# A minibinder against an ArsR/SmtB family transcription factor

The target is an ArsR/SmtB family transcription factor from the Terrabacteria group.

Target sequence: MEIASEIFRMLSDPTRIRIILALRMGELSVNHIADIVDKSPAAVSQHLAKMRLGKLVEARRHGTTMFYTLADEHATHLVTEAVFQAEHALDDAPRHHAIEHAAE

Starting binder: SSLSSFLSSKKLFKTLARVFRRFLKEQGIDADRFFEAFEKYGFEGDADAKEEIEEVKEEIKKENPEKAELLDEVFDAFMNIFDVLVEMRNAQ

A model of the two together, with the target as the first chain:
Amino acid sequence: MEIASEIFRMLSDPTRIRIILALRMGELSVNHIADIVDKSPAAVSQHLAKMRLGKLVEARRHGTTMFYTLADEHATHLVTEAVFQAEHALDDAPRHHAIEHAAE
Amino acid sequence: SSLSSFLSSKKLFKTLARVFRRFLKEQGIDADRFFEAFEKYGFEGDADAKEEIEEVKEEIKKENPEKAELLDEVFDAFMNIFDVLVEMRNAQ
């Protein structure tokens, strides 16, 4: 359970949850993640370093650029699936629709 | 609208809670009281409601002392994920 406990501890920071959502699409560079989560590349890089140590993400080098993906660990997979399923539930929520109470 | 946001938050809660409940049950922990307290009090914005939720967390931790640190981390993660998703929904 040490790996599961560490993964949940990493999720105490809202920015790291936003990074998980960004990485749903696959491998991304630091600059791309920073644009998606609206944070500086330096702040995102610090989060990614902690998330990598906590086994929530993995890093790969392509030339001079570092790329990140969600780790393929059981506990990470459970947490990321919970986040993704909850986000889809929000998309099913009623949104404001055009009101057709004005007859013409 | 606040009514539409409140209903969306209820759907978000139920979906997220289902997955977290299942995870905790797989760890041998019955945490239904926490999620029931969150559903009852967590949307009302009442300061006393926050204290009720914290008391339930502490009771469950006392019943599972060897897993108290895991429980803190799981409950904190649940509440943080909930808050982030609500914030993202409102920012659209």

All structures and binding effects described here are computed predictions, not experimental measurements.

## Helix 4 and the start of helix 1

The first step is E73N/D76N. Binder E73 hydrogen-bonds to target S5 and rests against target F8 and R9, while D76 makes no lasting contact. Predicted binding rises sharply over the starting design, and this variant becomes the current lead. N73 keeps those contacts and adds a hydrogen bond to the backbone of target S5. The shorter amide may fit better, although removing negative charge at either position could also contribute.

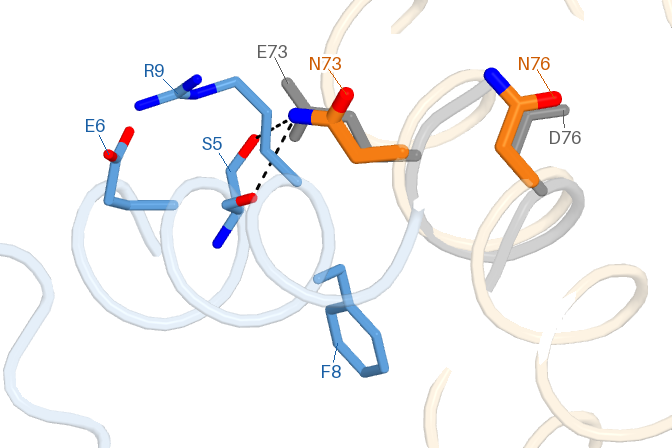
E73N/D76N beside target S5, E6, F8 and R9, with old side chains gray, new ones orange and target residues blue. Only one of the repeated predictions is pictured each time, with dashes for its possible hydrogen bonds; the description keeps to bonds found in a majority of the models.

E69R/A77S/L85W alters E69, which grazes target S5; A77, which sits against target F8 and L11; and L85, which meets target A86. The combination is predicted to strongly disfavor complex formation and is dropped. No reliable pose emerges, so crowding by serine or tryptophan is only a possible explanation.

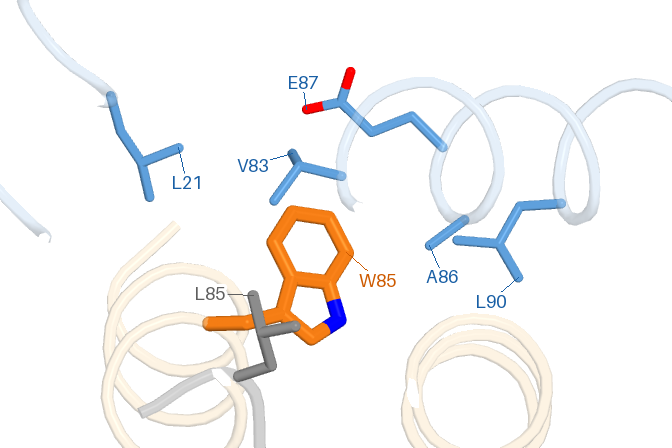
L85W with target L21, V83, A86, E87 and L90.

In S8P/E69S, both original residues are peripheral: S8 brushes target L90 and A93, and E69 brushes target S5. Relative to the current lead, the modelled interaction is weaker. Light contacts with target L90 and S5 persist, so the cost may come from proline disturbing helix 1.

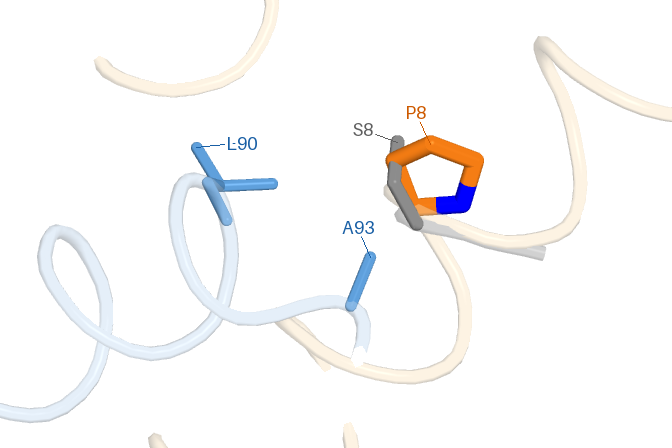
S8P near target L90 and A93.

L12V/L85Y replaces two leucines that touch target A86, with L12 also reaching target L90. The expected effect is weaker binding. V12 retains only target L90, whereas Y85 spreads over target L21, V83, A86, E87 and L90 and hydrogen-bonds to the target backbone. These additions may fail to offset a crowded ring or the shortening at position 12.

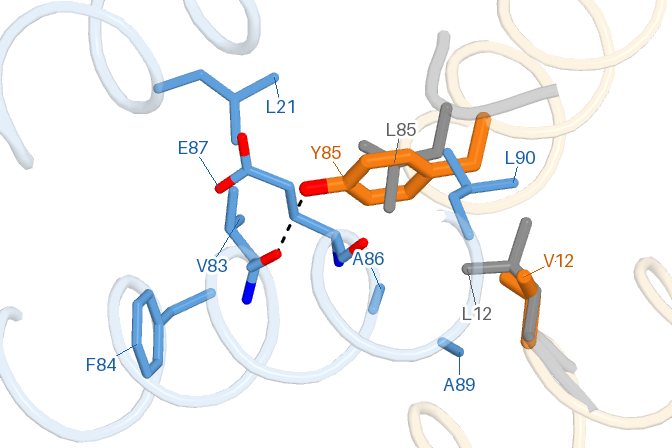
L12V/L85Y with target L21, V83, A86, E87 and L90.

## The nonpolar center and its borders

V19F/D32K/M88V changes V19, which lies on target L78 and A82; D32, which has no steady partner; and M88, which covers target L21. The prediction places it above the current lead, and all three changes are carried forward. F19 meets target A82 and Q85, V88 only skims target R18 and L21, and binder L85 gains target L21 and E87. The aromatic ring may fill space better, but its contribution is not isolated.

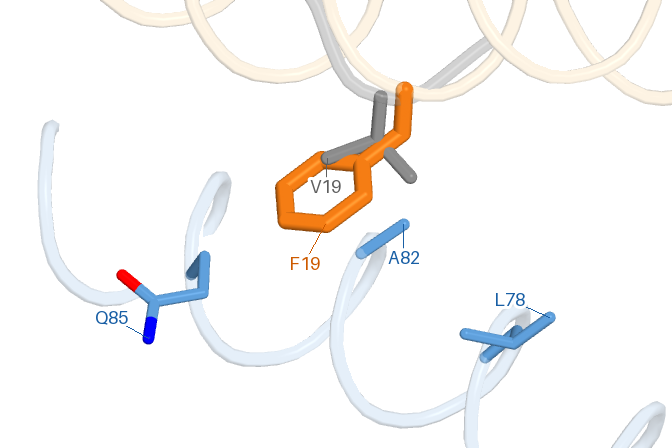
V19F with target L78, A82 and Q85.

Next comes S8I/L70V/V74L. S8 grazes target L90, L70 contacts target M1 and S5, and V74 rests on target F8. Computed binding falls far below the current lead. I8 has no steady contact, V70 loses target M1, L74 stays on target F8, and binder L85 loses target A86 and E87. Reshaping these nonpolar side chains may shift the seating of helix 4.

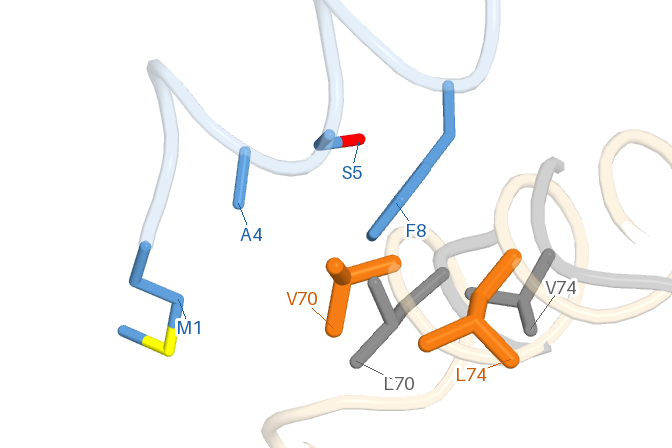
L70V/V74L with target M1, A4, S5 and F8.

K11Y/A77T replaces a lysine that touches target A89 and forms a salt bridge with target D92, along with the alanine against target F8 and L11. The pair is expected to strongly disfavor binding. Y11 loses the bridge and merely brushes target A93. T77 hydrogen-bonds to the backbone of target F8, but N73 loses its bond to the target backbone and N80 trades target L11 for S12. The branched threonine may displace its neighbors.

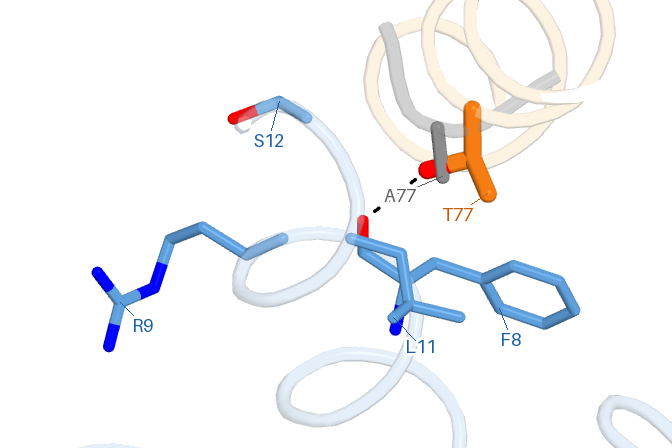
A77T with target F8, R9, L11 and S12.

A77D/E87N changes the same alanine and binder E87, the salt-bridge partner of target R18. Against the current lead, the predicted interaction is much weaker. The complex cannot be placed with confidence. Burying a carboxylate against nonpolar residues while giving up an ion pair is a plausible cause.

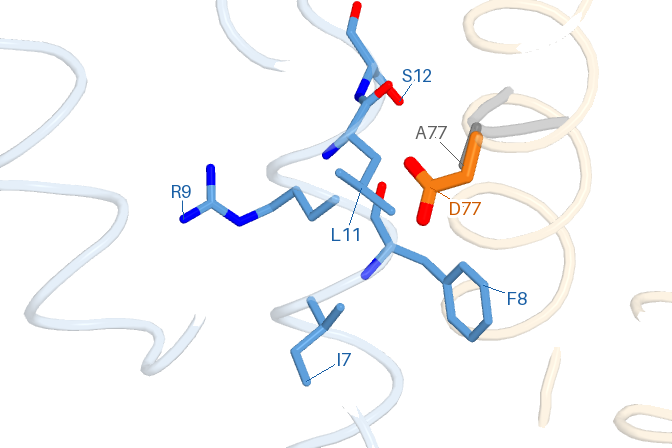
A77D laid onto the earlier design's pose, with target I7, F8, R9, L11 and S12.

K11I/A77S again replaces the lysine paired with target D92 and the alanine on target F8 and L11. The computed effect is weaker binding. I11 lies on target A89 and L90 without a salt bridge, S77 keeps alanine's partners, and binder L85 loses target A86 and E87. Either the missing charge or a hydroxyl in nonpolar surroundings could be responsible.

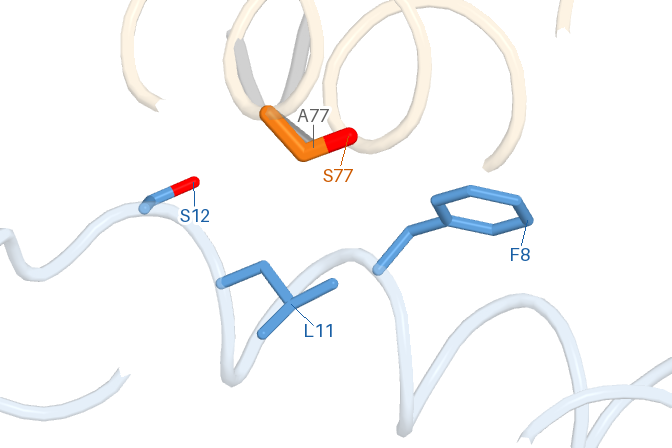
A77S with target F8, L11 and S12.

In F23L/V84P, the original phenylalanine contacts target A4 and F8, and the valine contacts target P14 and I17. Modelling ranks the variant far below the current lead and yields no dependable pose. Proline probably distorts helix 4, and leucine may cover target F8 less well.

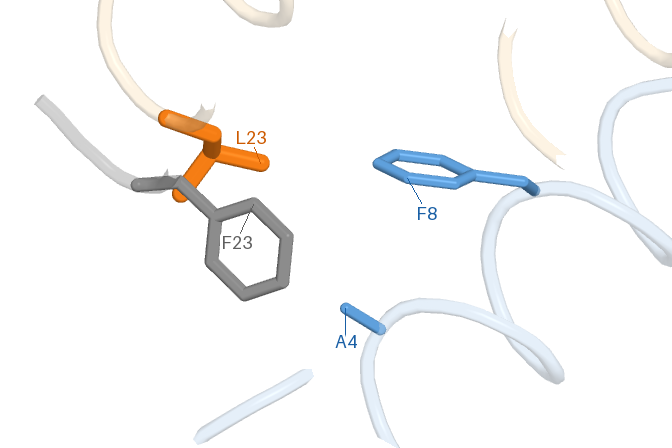
F23L with target A4 and F8.

I81L/L85W alters I81, which nestles among target L11, I17 and V83, and L85, which meets target L21, A86 and E87. Predicted binding drops steeply, and the pose is uncertain. Every variant with an aromatic residue at 85 has fared worse, suggesting limited room, although each also carries other changes.

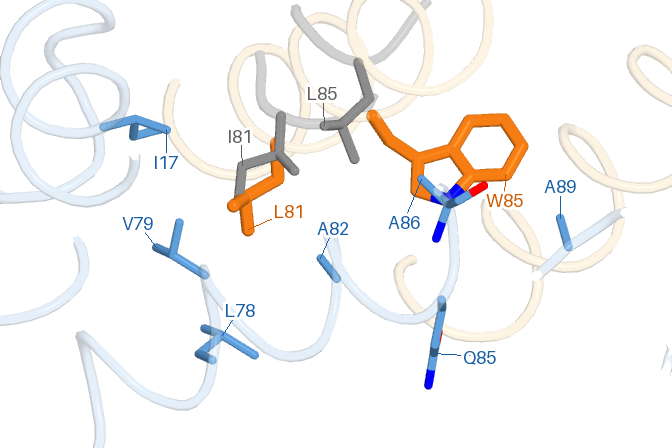
I81L/L85W with target I17, V79, A82 and A86.

## Around target F8 and S5

F20W/N73Y enlarges two residues touching target F8, of which N73 also contacts target R9 and hydrogen-bonds to target S5. The pair is predicted to strongly disfavor association. W20 adds target A82, while Y73 stays against target F8 and R9 but loses the hydrogen bonds. Binder N80 leaves target P14 and bonds to the backbone of target S12. Added bulk seems a poor substitute for the asparagine's polar fit.

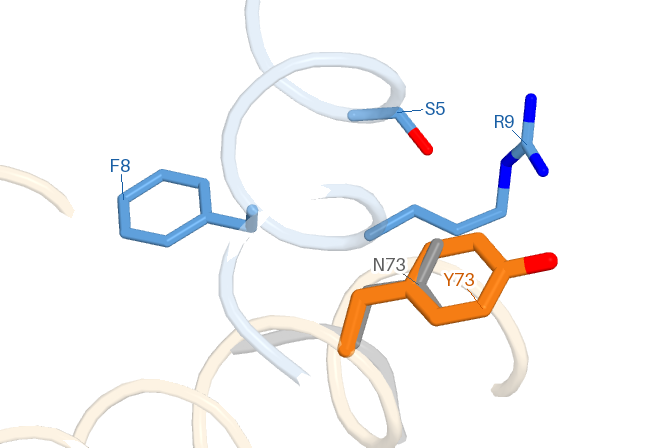
N73Y with target S5, F8 and R9.

F19M/Q27V replaces the ring on target A82 and Q85 and a glutamine that just reaches target M1. The modelled interaction is about as strong as that of the current lead, which stays in place. M19 moves to target L78 and E81, and V27 settles on target M1. Binder F20, A77 and I81 gain contacts as L12, T15 and L16 lose some, so the effects may cancel.

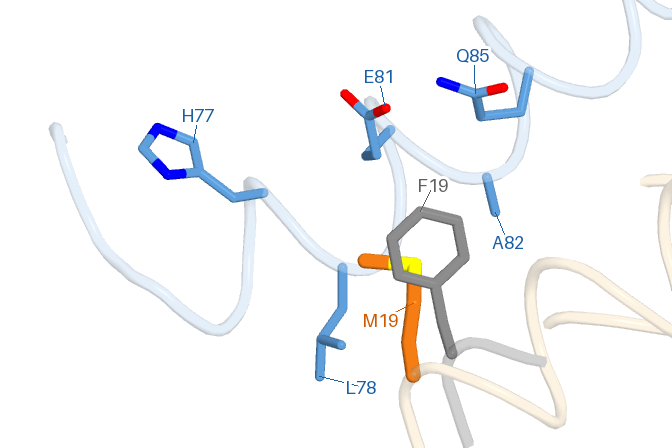
F19M with target H77, L78, E81, A82 and Q85.

F20I/V74T changes two side chains that press on target F8. Binding is expected to become much weaker. I20 still contacts the ring, but T74 hardly does. A smaller residue and a more polar one probably make a poorer enclosure for it.

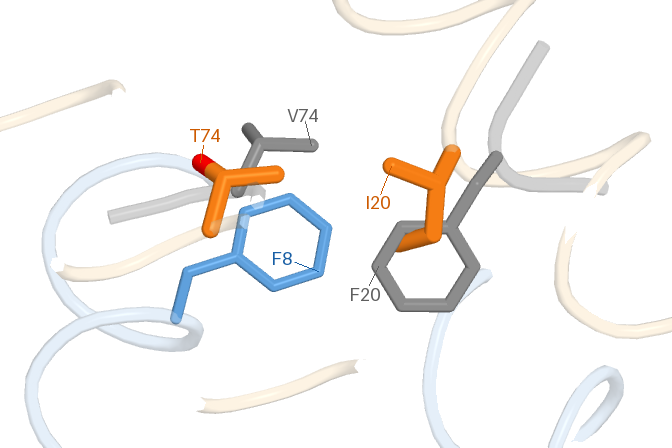
F20I/V74T with target F8.

L70S/A77G/E87Q affects L70 on target M1 and S5, A77 on target F8 and L11, and the bridge to target R18. The calculation puts it far below the current lead. S70 and G77 keep only glancing contacts, Q87 has no steady partner, and N73 loses its bond to the target backbone. Reduced packing, the lost charge and glycine's flexibility may all contribute.

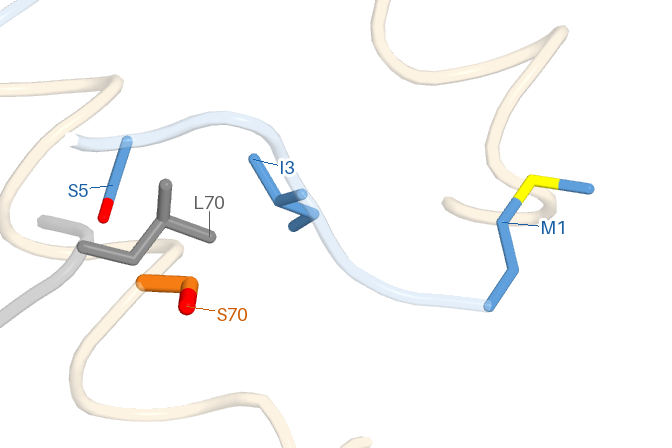
L70S with target M1, I3 and S5.

F20Y/N73L/R89K replaces F20 on target F8, the asparagine bonded to target S5, and R89 on target L90. Predicted binding goes down. Y20 and K89 keep their partners, while L73 touches target S5, F8 and R9 without hydrogen bonding. N80 shifts as it did with F20W/N73Y. Both steps suggest that the amide at 73 matters, though both also change position 20.

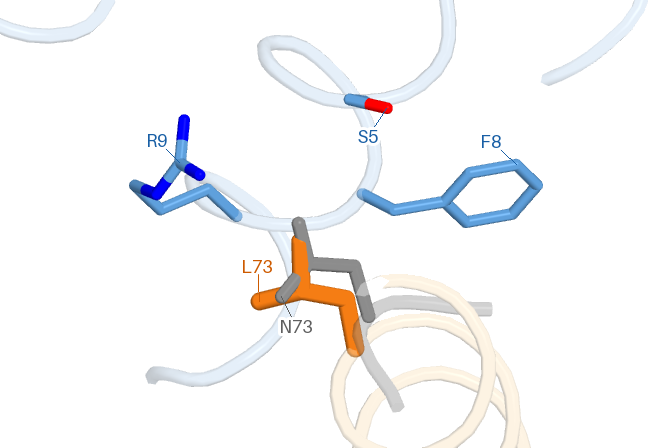
N73L with target S5, F8 and R9.

## The loops and the end of helix 4

E44Q/D46S/Q92N changes loop residues that have no steady contact with the target. It is predicted to favor complex formation and becomes the current lead. The new residues also lack steady contacts, so they offer no direct explanation. Elsewhere, F19 exchanges target Q85 for L78 and V79, F23 loses target A4, and the A77 backbone hydrogen-bonds to target S12. Reduced negative charge may help against this acidic target.

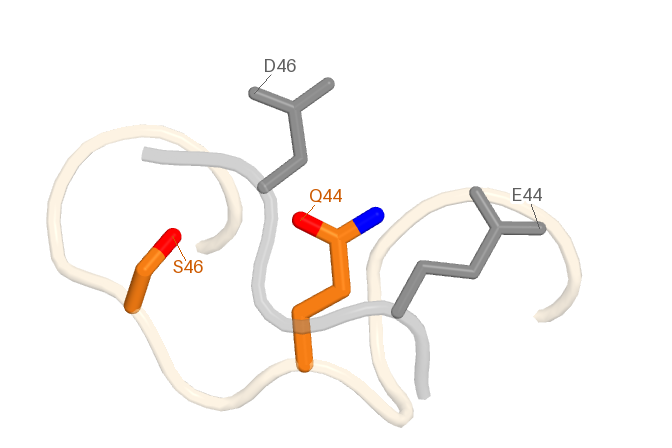
E44Q/D46S, with the old binder laid onto the new pose and no target residue near enough to draw.

S8E/V84Q/R89N alters S8 and R89, which respectively graze and rest on target L90, and V84, which lies on target P14 and I17. Relative to the current lead, the computed interaction is much weaker. E8 and N89 contact target L90, N89 hydrogen-bonds to target R95, and Q84 keeps valine's partners. However, F19 slips from target L78 and V79, and A77 loses target L11. Placing a polar amide on the nonpolar patch at target P14 and I17 may be part of the cost.

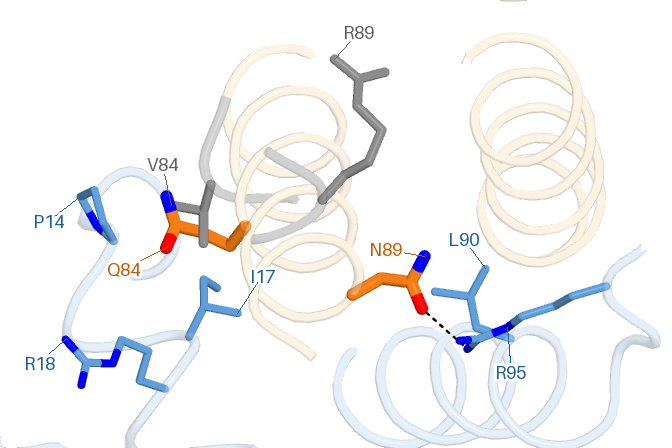
V84Q/R89N with target P14, I17, R18, L90 and R95.

## The whole interface

The best design combines E73N/D76N, V19F/D32K/M88V and E44Q/D46S/Q92N. It has a confidently modelled interface and is predicted to bind far better than the starting binder.

Final sequence: SSLSSFLSSKKLFKTLARFFRRFLKEQGIDAKRFFEAFEKYGFQGSADAKEEIEEVKEEIKKENPEKAELLDNVFNAFMNIFDVLVEVRNAN

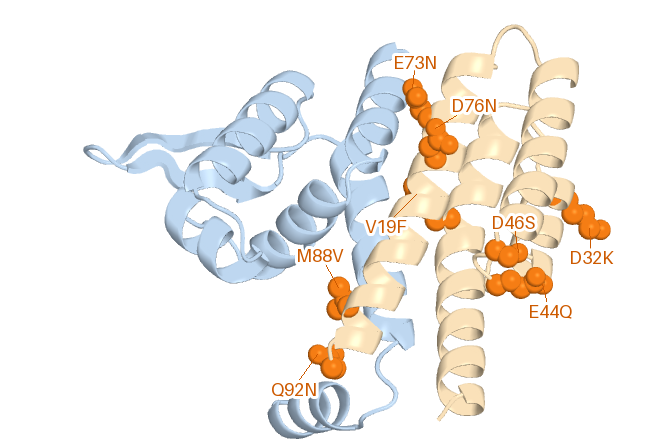
The final complex, with the target pale blue, the binder pale orange and side chains that differ from the start as orange spheres.

Because every step combines changes, preferences at single positions remain inferences. The predictions favor a nonpolar enclosure for target F8, formed by binder F19, F20, F23, V74 and A77, with methionine apparently tolerated at 19. They also favor aliphatic residues at binder L12, L70, I81, V84 and L85, and alanine at 77, where variants with larger, polar or smaller residues all fare worse.

Around that center, the favored polar contacts are binder N73 with target S5, N80 with the target backbone, and salt bridges from binder K11 to target D92 and binder E87 to target R18. Fewer acidic residues outside the contact surface may also help. The predictions discourage proline within the contacting helices, aromatic bulk at 85, polar residues at 74 or 84, and loss of either salt bridge.